# Antibody Fv design against a Pasteurellaceae cyclophilin-like domain-containing protein

Target, possibly a single domain of the protein: MNVKITLDSGVYSATLANNPTSQSFWQQLPVTSTLDNYGSNEKVVYLKEKLSTQNAPVAYTGKTGDIAYYAPWGNIAMFLDKGPYAPGLIYMGKFNGDLTALSQSTQIKFERAE

Starting Fv, with the heavy (HC) and light (LC) chains each numbered sequentially: VH: QVQLQESGPGLVKPSETLSLTCTVSGFSISGYYWHWVRQAPGKGLEWLGVIPKKSLAYYNTPFTSRLTISVDTSKNQFSLKLSSVTAADTAVYYCARDEDYLIAHWGQGTLVTVSS VL: EIVLTQSPDFQSVTPKEKVTITCRASQSVGLFLHWYQQKPDQSPKLLIKHVSILQSGIPSRFSGSGSGTDFTLTINSLEAEDAATYYCQQNKNGLLTFGQGTKLEIK

Predicted complex (target, then binder):
Amino acid sequence: MNVKITLDSGVYSATLANNPTSQSFWQQLPVTSTLDNYGSNEKVVYLKEKLSTQNAPVAYTGKTGDIAYYAPWGNIAMFLDKGPYAPGLIYMGKFNGDLTALSQSTQIKFERAE
Amino acid sequence: QVQLQESGPGLVKPSETLSLTCTVSGFSISGYYWHWVRQAPGKGLEWLGVIPKKSLAYYNTPFTSRLTISVDTSKNQFSLKLSSVTAADTAVYYCARDEDYLIAHWGQGTLVTVSS
Amino acid sequence: EIVLTQSPDFQSVTPKEKVTITCRASQSVGLFLHWYQQKPDQSPKLLIKHVSILQSGIPSRFSGSGSGTDFTLTINSLEAEDAATYYCQQNKNGLLTFGQGTKLEIK
């Protein structure tokens, strides 16, 4: 599933995996939000509605460029660098754009790509 | 070296508002989750709430009507206000920062006594 | 609300012996169960995260185990410095609760 991502600096793309969590996010698109920092390695988006955790693995270690869902707090996490081993973290896909642009952005919009 | 320091009045009268501030040193308050936890004398730990960002706070269920947690990024501080206090609110109050979505860094705690 | 019940509430223990503390959750918390140590007149300290993962700098005599609703903190060959109150804590659904605590004293 291809997603169009609009940041402060321009338009980029992401590729979502075919799993229940990513599919539930797909059904909520478009999503417009602030893009907040978490620690030094993550940008986060707080969703109004939780995503499905059906059939999700118990844990995941975020990798550079990953888009993931942190179920306990109901947020999207976009990784600028490798994250820690995290129970409740569910892989969703990859950001295909410039990580510097992501790091510097304060807003984000996700839309289904054509 | 994360340093967290609670400050505020040590004595509060019943029915008044308990107000505490946590001052953060060694790094910016932005981009982290901030918790308040309390401990009545001789009792266990009680989680009060967390603030992930200025406009979004989560409170433990018994406190949803009385508790406000807020952030002041310009002062590198976050705060707690607990309204309509009684003797049951006498406790040591801890501020804390999360790490990897867990409470990992704690302040020293400050005793607040509710008494007339 | 997820209630955590620890056992025992209090234990007087002999140095060098093995100590176990249990924590039972009122419903499954999966891997979202953590252990804290609080020494007298000190702030709590995270010992073990996600059931069994020791925090950096924690002595290897501490270990955690369990799953679902039943969890155990173990101290192998107890040291005098381990005299403290121990708390389990869960954060499965973003709302946190602590167990009531287990106080260990050294004979």

All structures and changes in binding described here are computed predictions, and none comes from an experiment.

Round 1. The edit is leucine in place of HC Tyr33, which lies against target Tyr38, Tyr46 and Trp73 and hydrogen bonds to Tyr46. Predicted affinity is about the same, and the starting design remains the incumbent. Leucine keeps target Tyr38 and Trp73 but loses Tyr46. Elsewhere, the LC Asn93 backbone gains a hydrogen bond to target Lys50 and HC Tyr101 loses one to target Glu42, so gains and losses may offset each other.

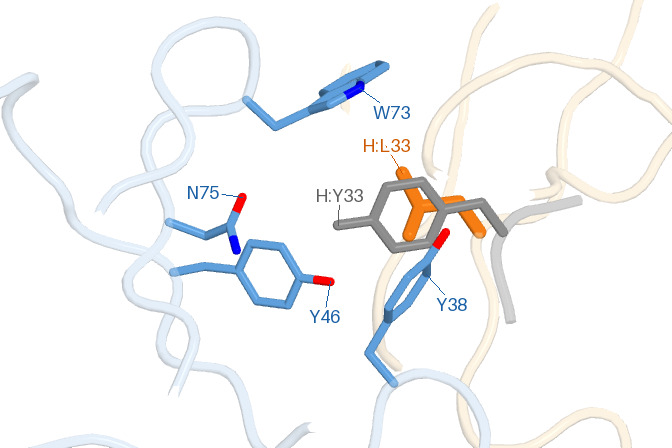
Leucine in place of HC Tyr33 near target Tyr38, Tyr46 and Trp73, with the old side chain gray, the new one orange and target residues blue. Each close-up shows one of several predicted models, with close polar atoms joined by dashes; a bond that most other predictions lack is treated as absent in the text.

Round 2. This round puts isoleucine in place of HC Leu56, which touches target Tyr46, and arginine in place of HC Tyr101. That tyrosine contacts target Tyr38, Tyr70 and Trp73, and hydrogen bonds to Glu42 and, through its backbone, to Tyr38. The pair is predicted to weaken binding and is dropped. Arginine forms a salt bridge with target Glu42 but gives up Trp73, isoleucine finds no lasting contact, and HC Asp98 stops packing against target Tyr38. Lost packing may outweigh the new charge pair, though neither edit can be blamed alone.

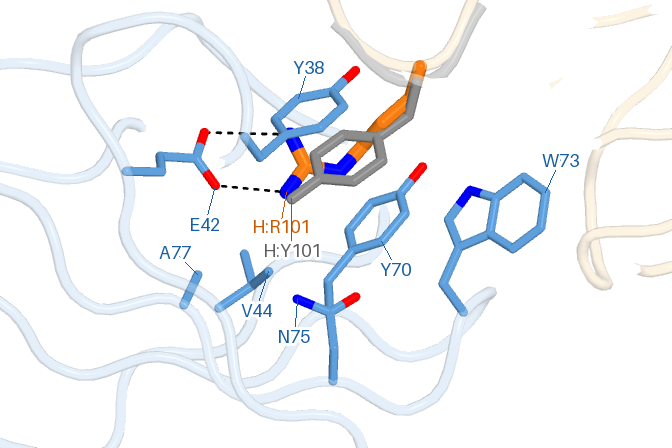
Arginine in place of HC Tyr101, with target Tyr38, Glu42, Tyr70 and Trp73.

Round 3. Serine goes in place of LC Gly94, a CDR-L3 residue whose backbone hydrogen bonds to that of target Pro72. The variant is predicted to bind better and becomes the incumbent. Serine rests against target Trp73, as HC Pro52 now does too, while the backbone bond is absent from this model. Fuller enclosure of the large indole ring is a likely reason for the gain.

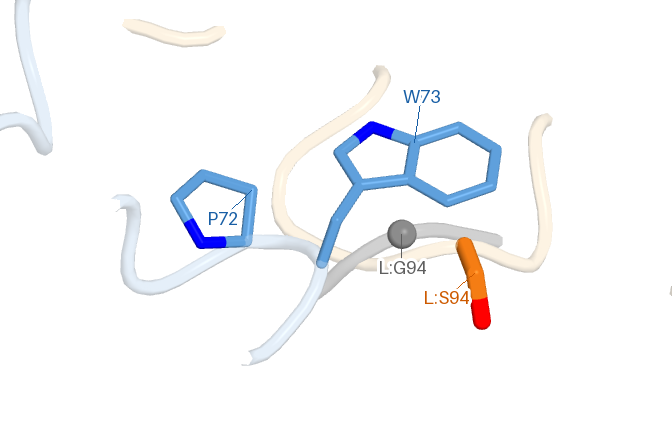
Serine in place of LC Gly94, beside target Pro72 and Trp73.

Round 4. The edit is methionine in place of LC His50, which sits against target Pro87 from CDR-L2. Predicted affinity is far lower, so histidine stays. The variant cannot be placed reliably on the target, which leaves its contacts unknown. Flat rings often stack well on proline, and a flexible methionine may be a poor substitute.

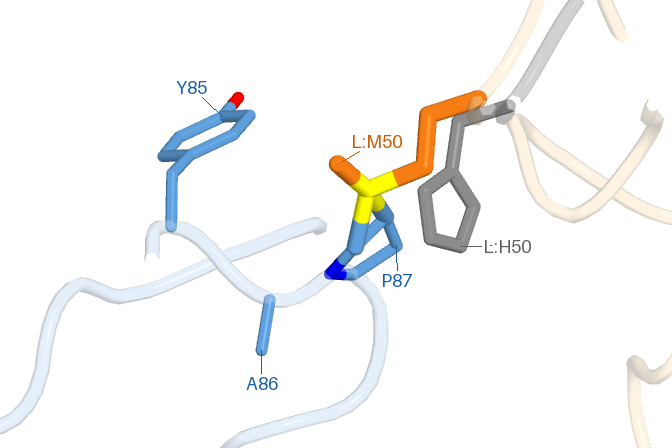
Methionine in place of LC His50, with target Tyr85, Ala86 and Pro87.

Round 5. Valine is tried in place of HC Asp98, a CDR-H3 residue that both touches and hydrogen bonds to target Tyr38. The design ranks worse and is set aside. Valine only grazes that tyrosine, and the HC Asp100 backbone also loses its bond to it. The position probably needs a polar group able to reach target Tyr38.

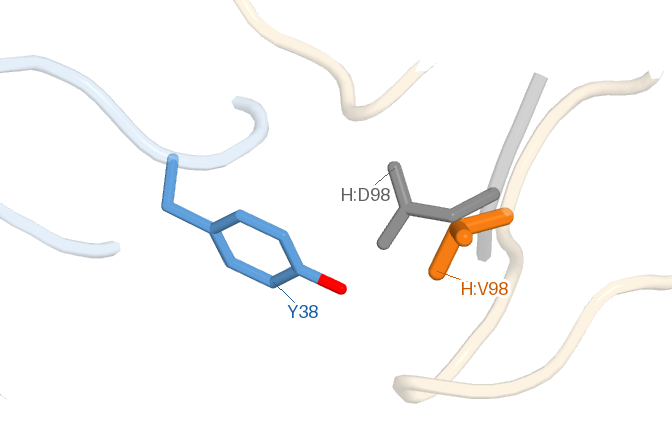
Valine in place of HC Asp98, next to target Tyr38.

Round 6. Two edits come together: histidine in place of HC Tyr58, which contacts target Trp73, and glutamate in place of HC Asp98, the partner of target Tyr38. They are predicted to boost binding, and both are carried forward. Histidine still meets target Trp73, and glutamate keeps the hydrogen bond without the packing. HC Tyr101 trades target Trp73 for Pro84 and Ala86, HC Lys53 adds packing against target Asp36, and the HC Asp100 backbone loses its bond to target Tyr38. This resettling may help, but the round cannot divide the credit between the edits.

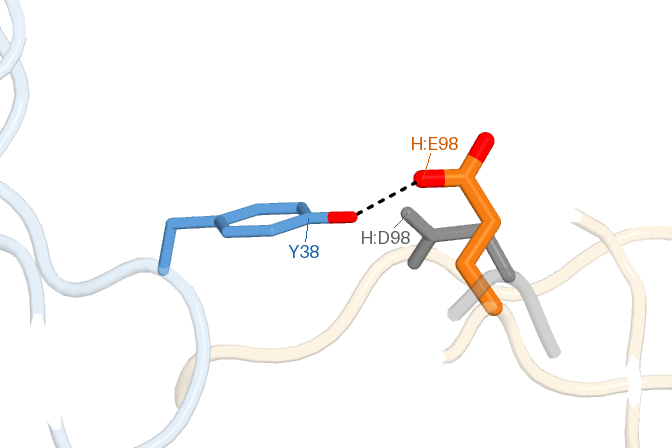
Glutamate in place of HC Asp98, next to target Tyr38.

Round 7. Leucine goes in place of HC Pro52, a CDR-H2 residue that touches target Trp73 in the incumbent. The edit is predicted to diminish binding and is not kept. Leucine contacts target Tyr46 instead. The cost may come from uncovering part of Trp73, or from losing proline's restraint on the loop.

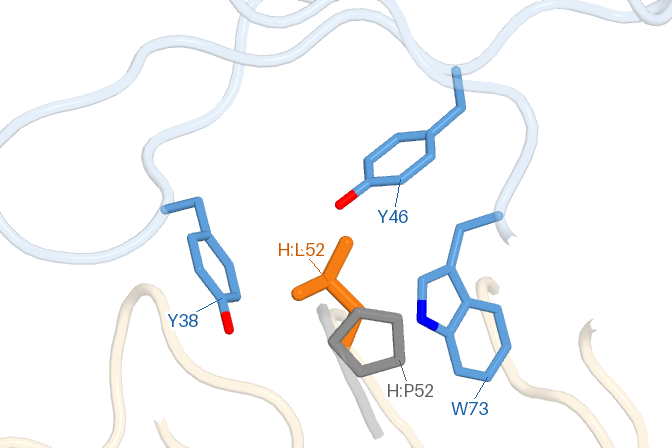
Leucine in place of HC Pro52, with target Tyr38, Tyr46 and Trp73.

Round 8. This round combines asparagine in place of HC Glu98, which hydrogen bonds to target Tyr38, with arginine in place of LC Phe32, which covers target Pro72, Pro87 and Gly88. The variant ranks far worse, and the incumbent stands. Asparagine hardly reaches target Tyr38, while arginine keeps the prolines but loses Gly88. Both the missing hydrogen bond and a charge on a nonpolar patch are plausible causes.

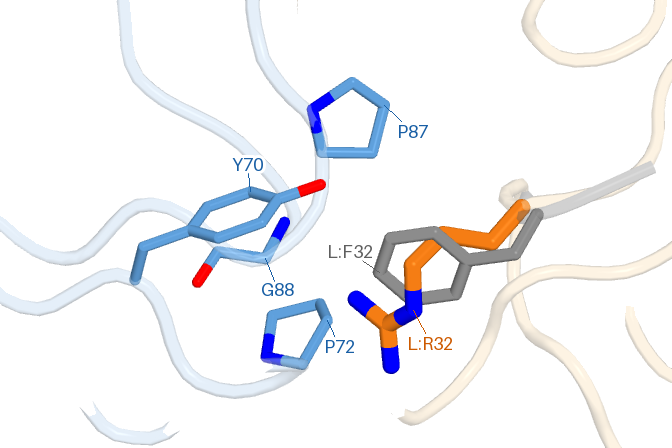
Arginine in place of LC Phe32, with target Pro72, Pro87 and Gly88.

Round 9. The edit is tyrosine in place of HC Pro52, the proline against target Trp73. It is predicted to weaken binding greatly, and proline stays. Tyrosine leaves Trp73, meets target Asp36 and Tyr46, and hydrogen bonds to the backbone of Asn37, while HC Lys53 loses its contact with target Tyr46. The bulky ring may disturb the loop's fit by more than its new contacts repay.

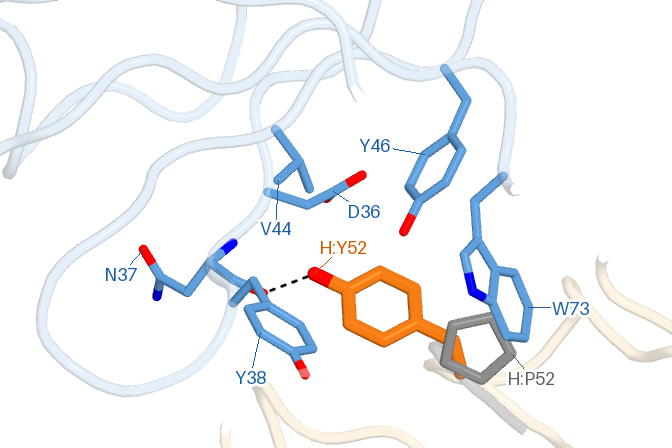
Tyrosine in place of HC Pro52, with target Asp36, Asn37, Tyr46 and Trp73.

Round 10. Methionine is tried in place of LC Leu31, which contacts target Val58 and Pro87 from CDR-L1. Predicted affinity is lower, so the edit is dropped. Methionine retains only Pro87, suggesting that branched leucine fills this nonpolar spot better than an unbranched chain.

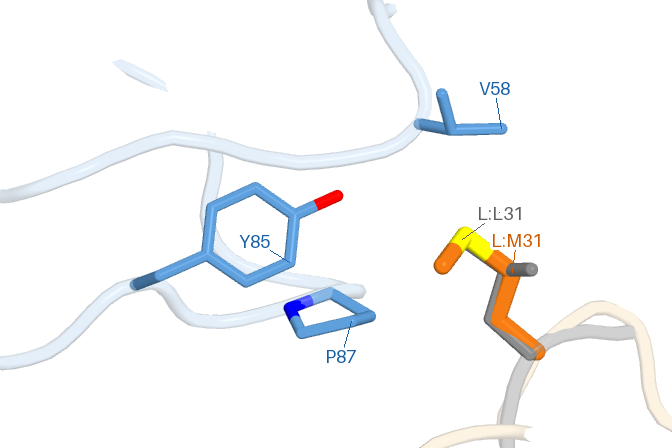
Methionine in place of LC Leu31, with target Val58, Tyr85 and Pro87.

Round 11. Leucine goes in place of LC Ile53, which leans on target Tyr85. The design ranks about level with the incumbent, which is retained. Leucine makes the same contact, so the exact branching seems to matter little here.

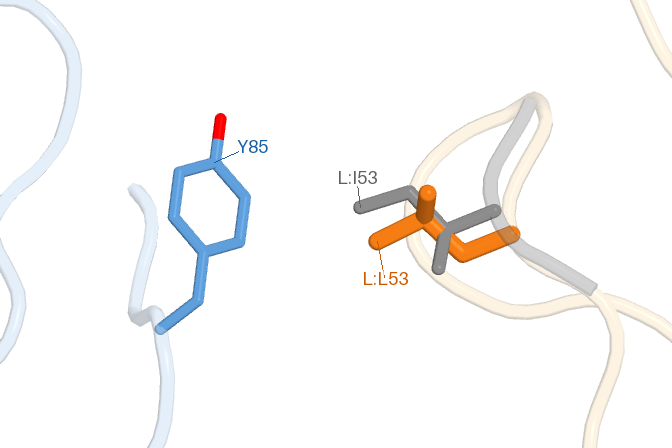
Leucine in place of LC Ile53, beside target Tyr85.

Round 12. The edits are tyrosine in place of HC His58 and glycine in place of LC Ser94, restoring starting residues at positions that both touch target Trp73. The variant is predicted to bind worse, and neither edit is kept. Tyrosine still meets Trp73, but glycine exchanges that contact for a backbone bond to target Pro72, and HC Pro52 loses Trp73 too. This mirrors round 3, although either edit could contribute.

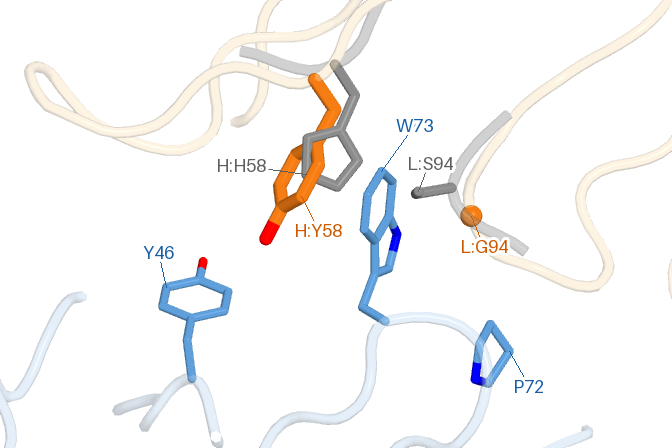
Glycine in place of LC Ser94 and tyrosine in place of HC His58, with target Tyr46, Pro72 and Trp73.

Round 13. This round puts valine in place of HC Lys53 and aspartate in place of HC Tyr101. The lysine forms a salt bridge with target Asp36, hydrogen bonds to Thr34 and lies along Tyr46. The tyrosine bonds to target Tyr38 and Glu42 and nestles among Tyr38, Tyr70, Pro84 and Ala86. Predicted affinity is much lower, and both edits are discarded. No dependable bound structure emerges, so contacts cannot explain the result. Removing a positive charge near target Asp36 and adding a negative one near Glu42 could both hurt, as could the smaller side chains.

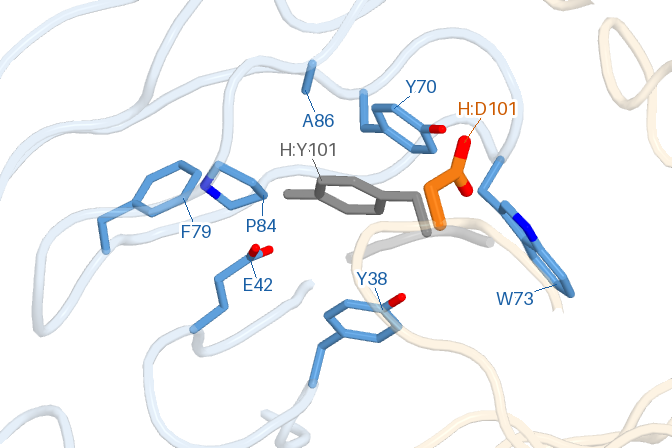
Aspartate in place of HC Tyr101, laid onto the earlier design's pose, with target Tyr38, Glu42, Tyr70, Pro84 and Ala86.

Round 14. Phenylalanine goes in place of HC Tyr33, which contacts target Tyr38 and Trp73 and hydrogen bonds to Tyr46. Predicted binding is essentially unchanged, and the incumbent stays. Phenylalanine packs against all of these rings without the bond, so the hydroxyl appears dispensable.

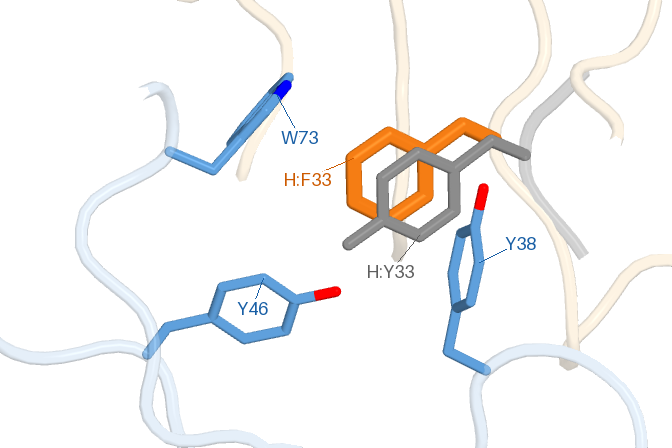
Phenylalanine in place of HC Tyr33, with target Tyr38, Tyr46 and Trp73.

Round 15. The edit is phenylalanine in place of LC Ser94, which rests on target Trp73. It ranks about the same and is not adopted. Phenylalanine also touches Trp73, suggesting that a side chain helps here but extra bulk adds little.

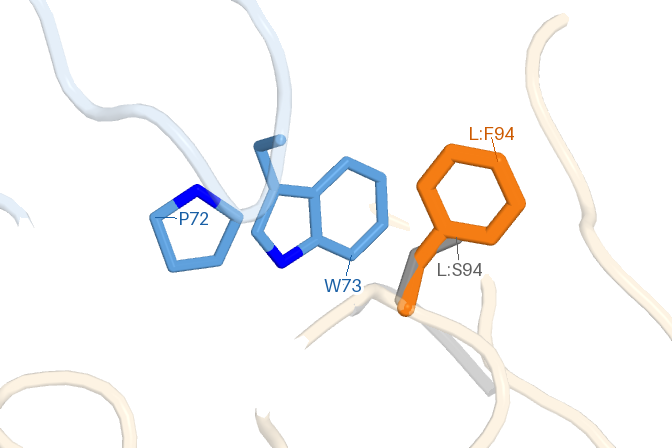
Phenylalanine in place of LC Ser94, beside target Pro72 and Trp73.

Round 16. Tyrosine in place of HC His58, a neighbor of target Trp73, is now tried alone. The design is predicted to bind worse, so histidine stays. Both rings touch Trp73, and the contacts do not explain the preference. The result does support a role for histidine in round 6, while the share of HC Glu98 is unresolved.

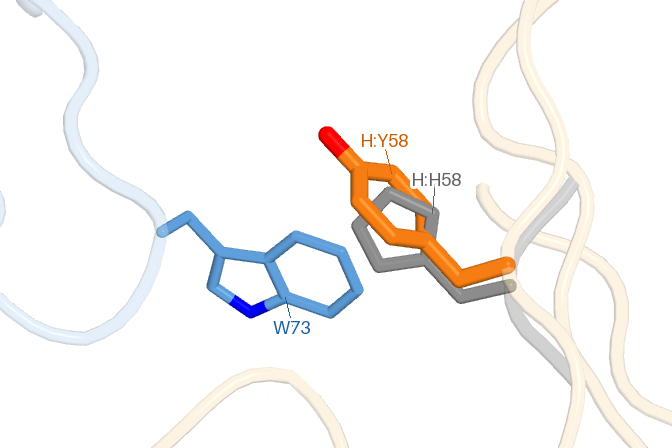
Tyrosine in place of HC His58, beside target Trp73.

Round 17. Arginine is tried in place of HC Tyr33, the CDR-H1 residue that lies against target Tyr38 and Trp73 and bonds to Tyr46. The edit is predicted to strengthen binding and joins the incumbent. Arginine preserves those contacts and adds a hydrogen bond to target Asn75. HC Pro52 also gains packing against target Tyr46, and HC Tyr101 against target Glu42. Arginine's long chain probably packs as tyrosine, leucine and phenylalanine do, while its guanidinium group reaches a partner they miss.

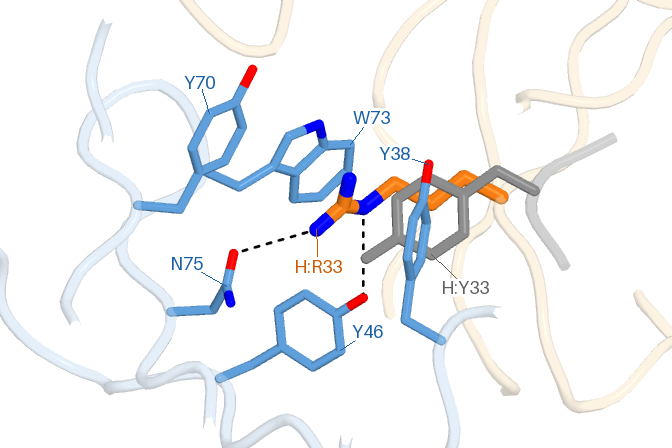
Arginine in place of HC Tyr33, with target Tyr38, Tyr46, Trp73 and Asn75.

Round 18. The edits are leucine in place of HC Pro52, now touching target Tyr46 and Trp73, and glutamate in place of LC Gly30, which has no consistent target contact. Predicted affinity is about the same, and neither is kept. Glutamate finds no stable partner, leucine holds both rings, and LC Leu96 gains contact with target Trp73. Keeping Trp73 may explain the difference from round 7, but the effects of HC Arg33 and LC Glu30 cannot be separated.

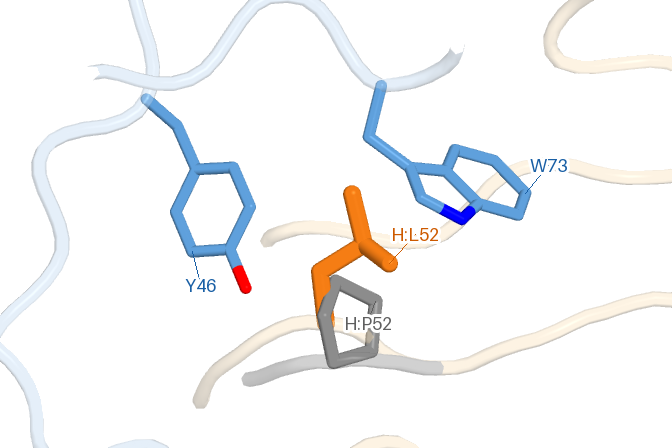
Leucine in place of HC Pro52, with target Tyr46 and Trp73.

The best design overall is the incumbent from round 17, carrying HC Arg33, HC His58, HC Glu98 and LC Ser94. It ranks far better than the start, and its interface is predicted with confidence.

Final sequence: VH: QVQLQESGPGLVKPSETLSLTCTVSGFSISGYRWHWVRQAPGKGLEWLGVIPKKSLAHYNTPFTSRLTISVDTSKNQFSLKLSSVTAADTAVYYCAREEDYLIAHWGQGTLVTVSS VL: EIVLTQSPDFQSVTPKEKVTITCRASQSVGLFLHWYQQKPDQSPKLLIKHVSILQSGIPSRFSGSGSGTDFTLTINSLEAEDAATYYCQQNKNSLLTFGQGTKLEIK

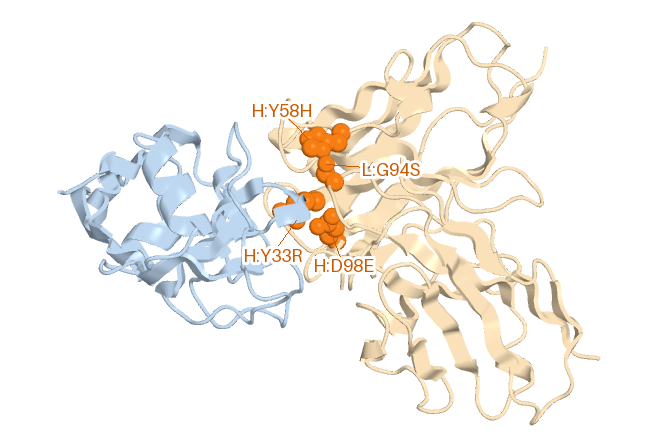
The whole final complex, with the target pale blue, the binder pale orange and side chains that differ from the start as orange spheres.

The predictions favor a binder that surrounds target Trp73 and offers both packing and hydrogen bonds to Tyr38 and Tyr46. At HC position 33, leucine and aromatic rings serve about equally, but arginine, which also reaches target Asn75, ranks better. Around target Trp73, histidine is preferred to tyrosine at HC position 58, and serine is enough at LC position 94. Compact proline is the safest choice at HC position 52.

The favored polar contacts come from an acidic side chain at HC position 98 that reaches target Tyr38, from HC Lys53 against target Thr34 and Asp36, and from HC Tyr101, which combines aromatic packing with a bond to target Glu42. The evidence for the last two rests on modelled contacts and paired edits. On the light chain, the predictions favor the rings of LC Phe32 and LC His50 and the branched LC Leu31 around target Pro87, with isoleucine or leucine at LC position 53 against target Tyr85.

The predictions argue against tyrosine at HC position 52, valine at HC position 98 and methionine at LC positions 31 and 50. Less certainly, they also disfavor asparagine at HC position 98 and charged replacements for HC Tyr101 or LC Phe32. A new hydrogen bond or salt bridge is no guarantee of higher predicted affinity when existing packing is lost with it.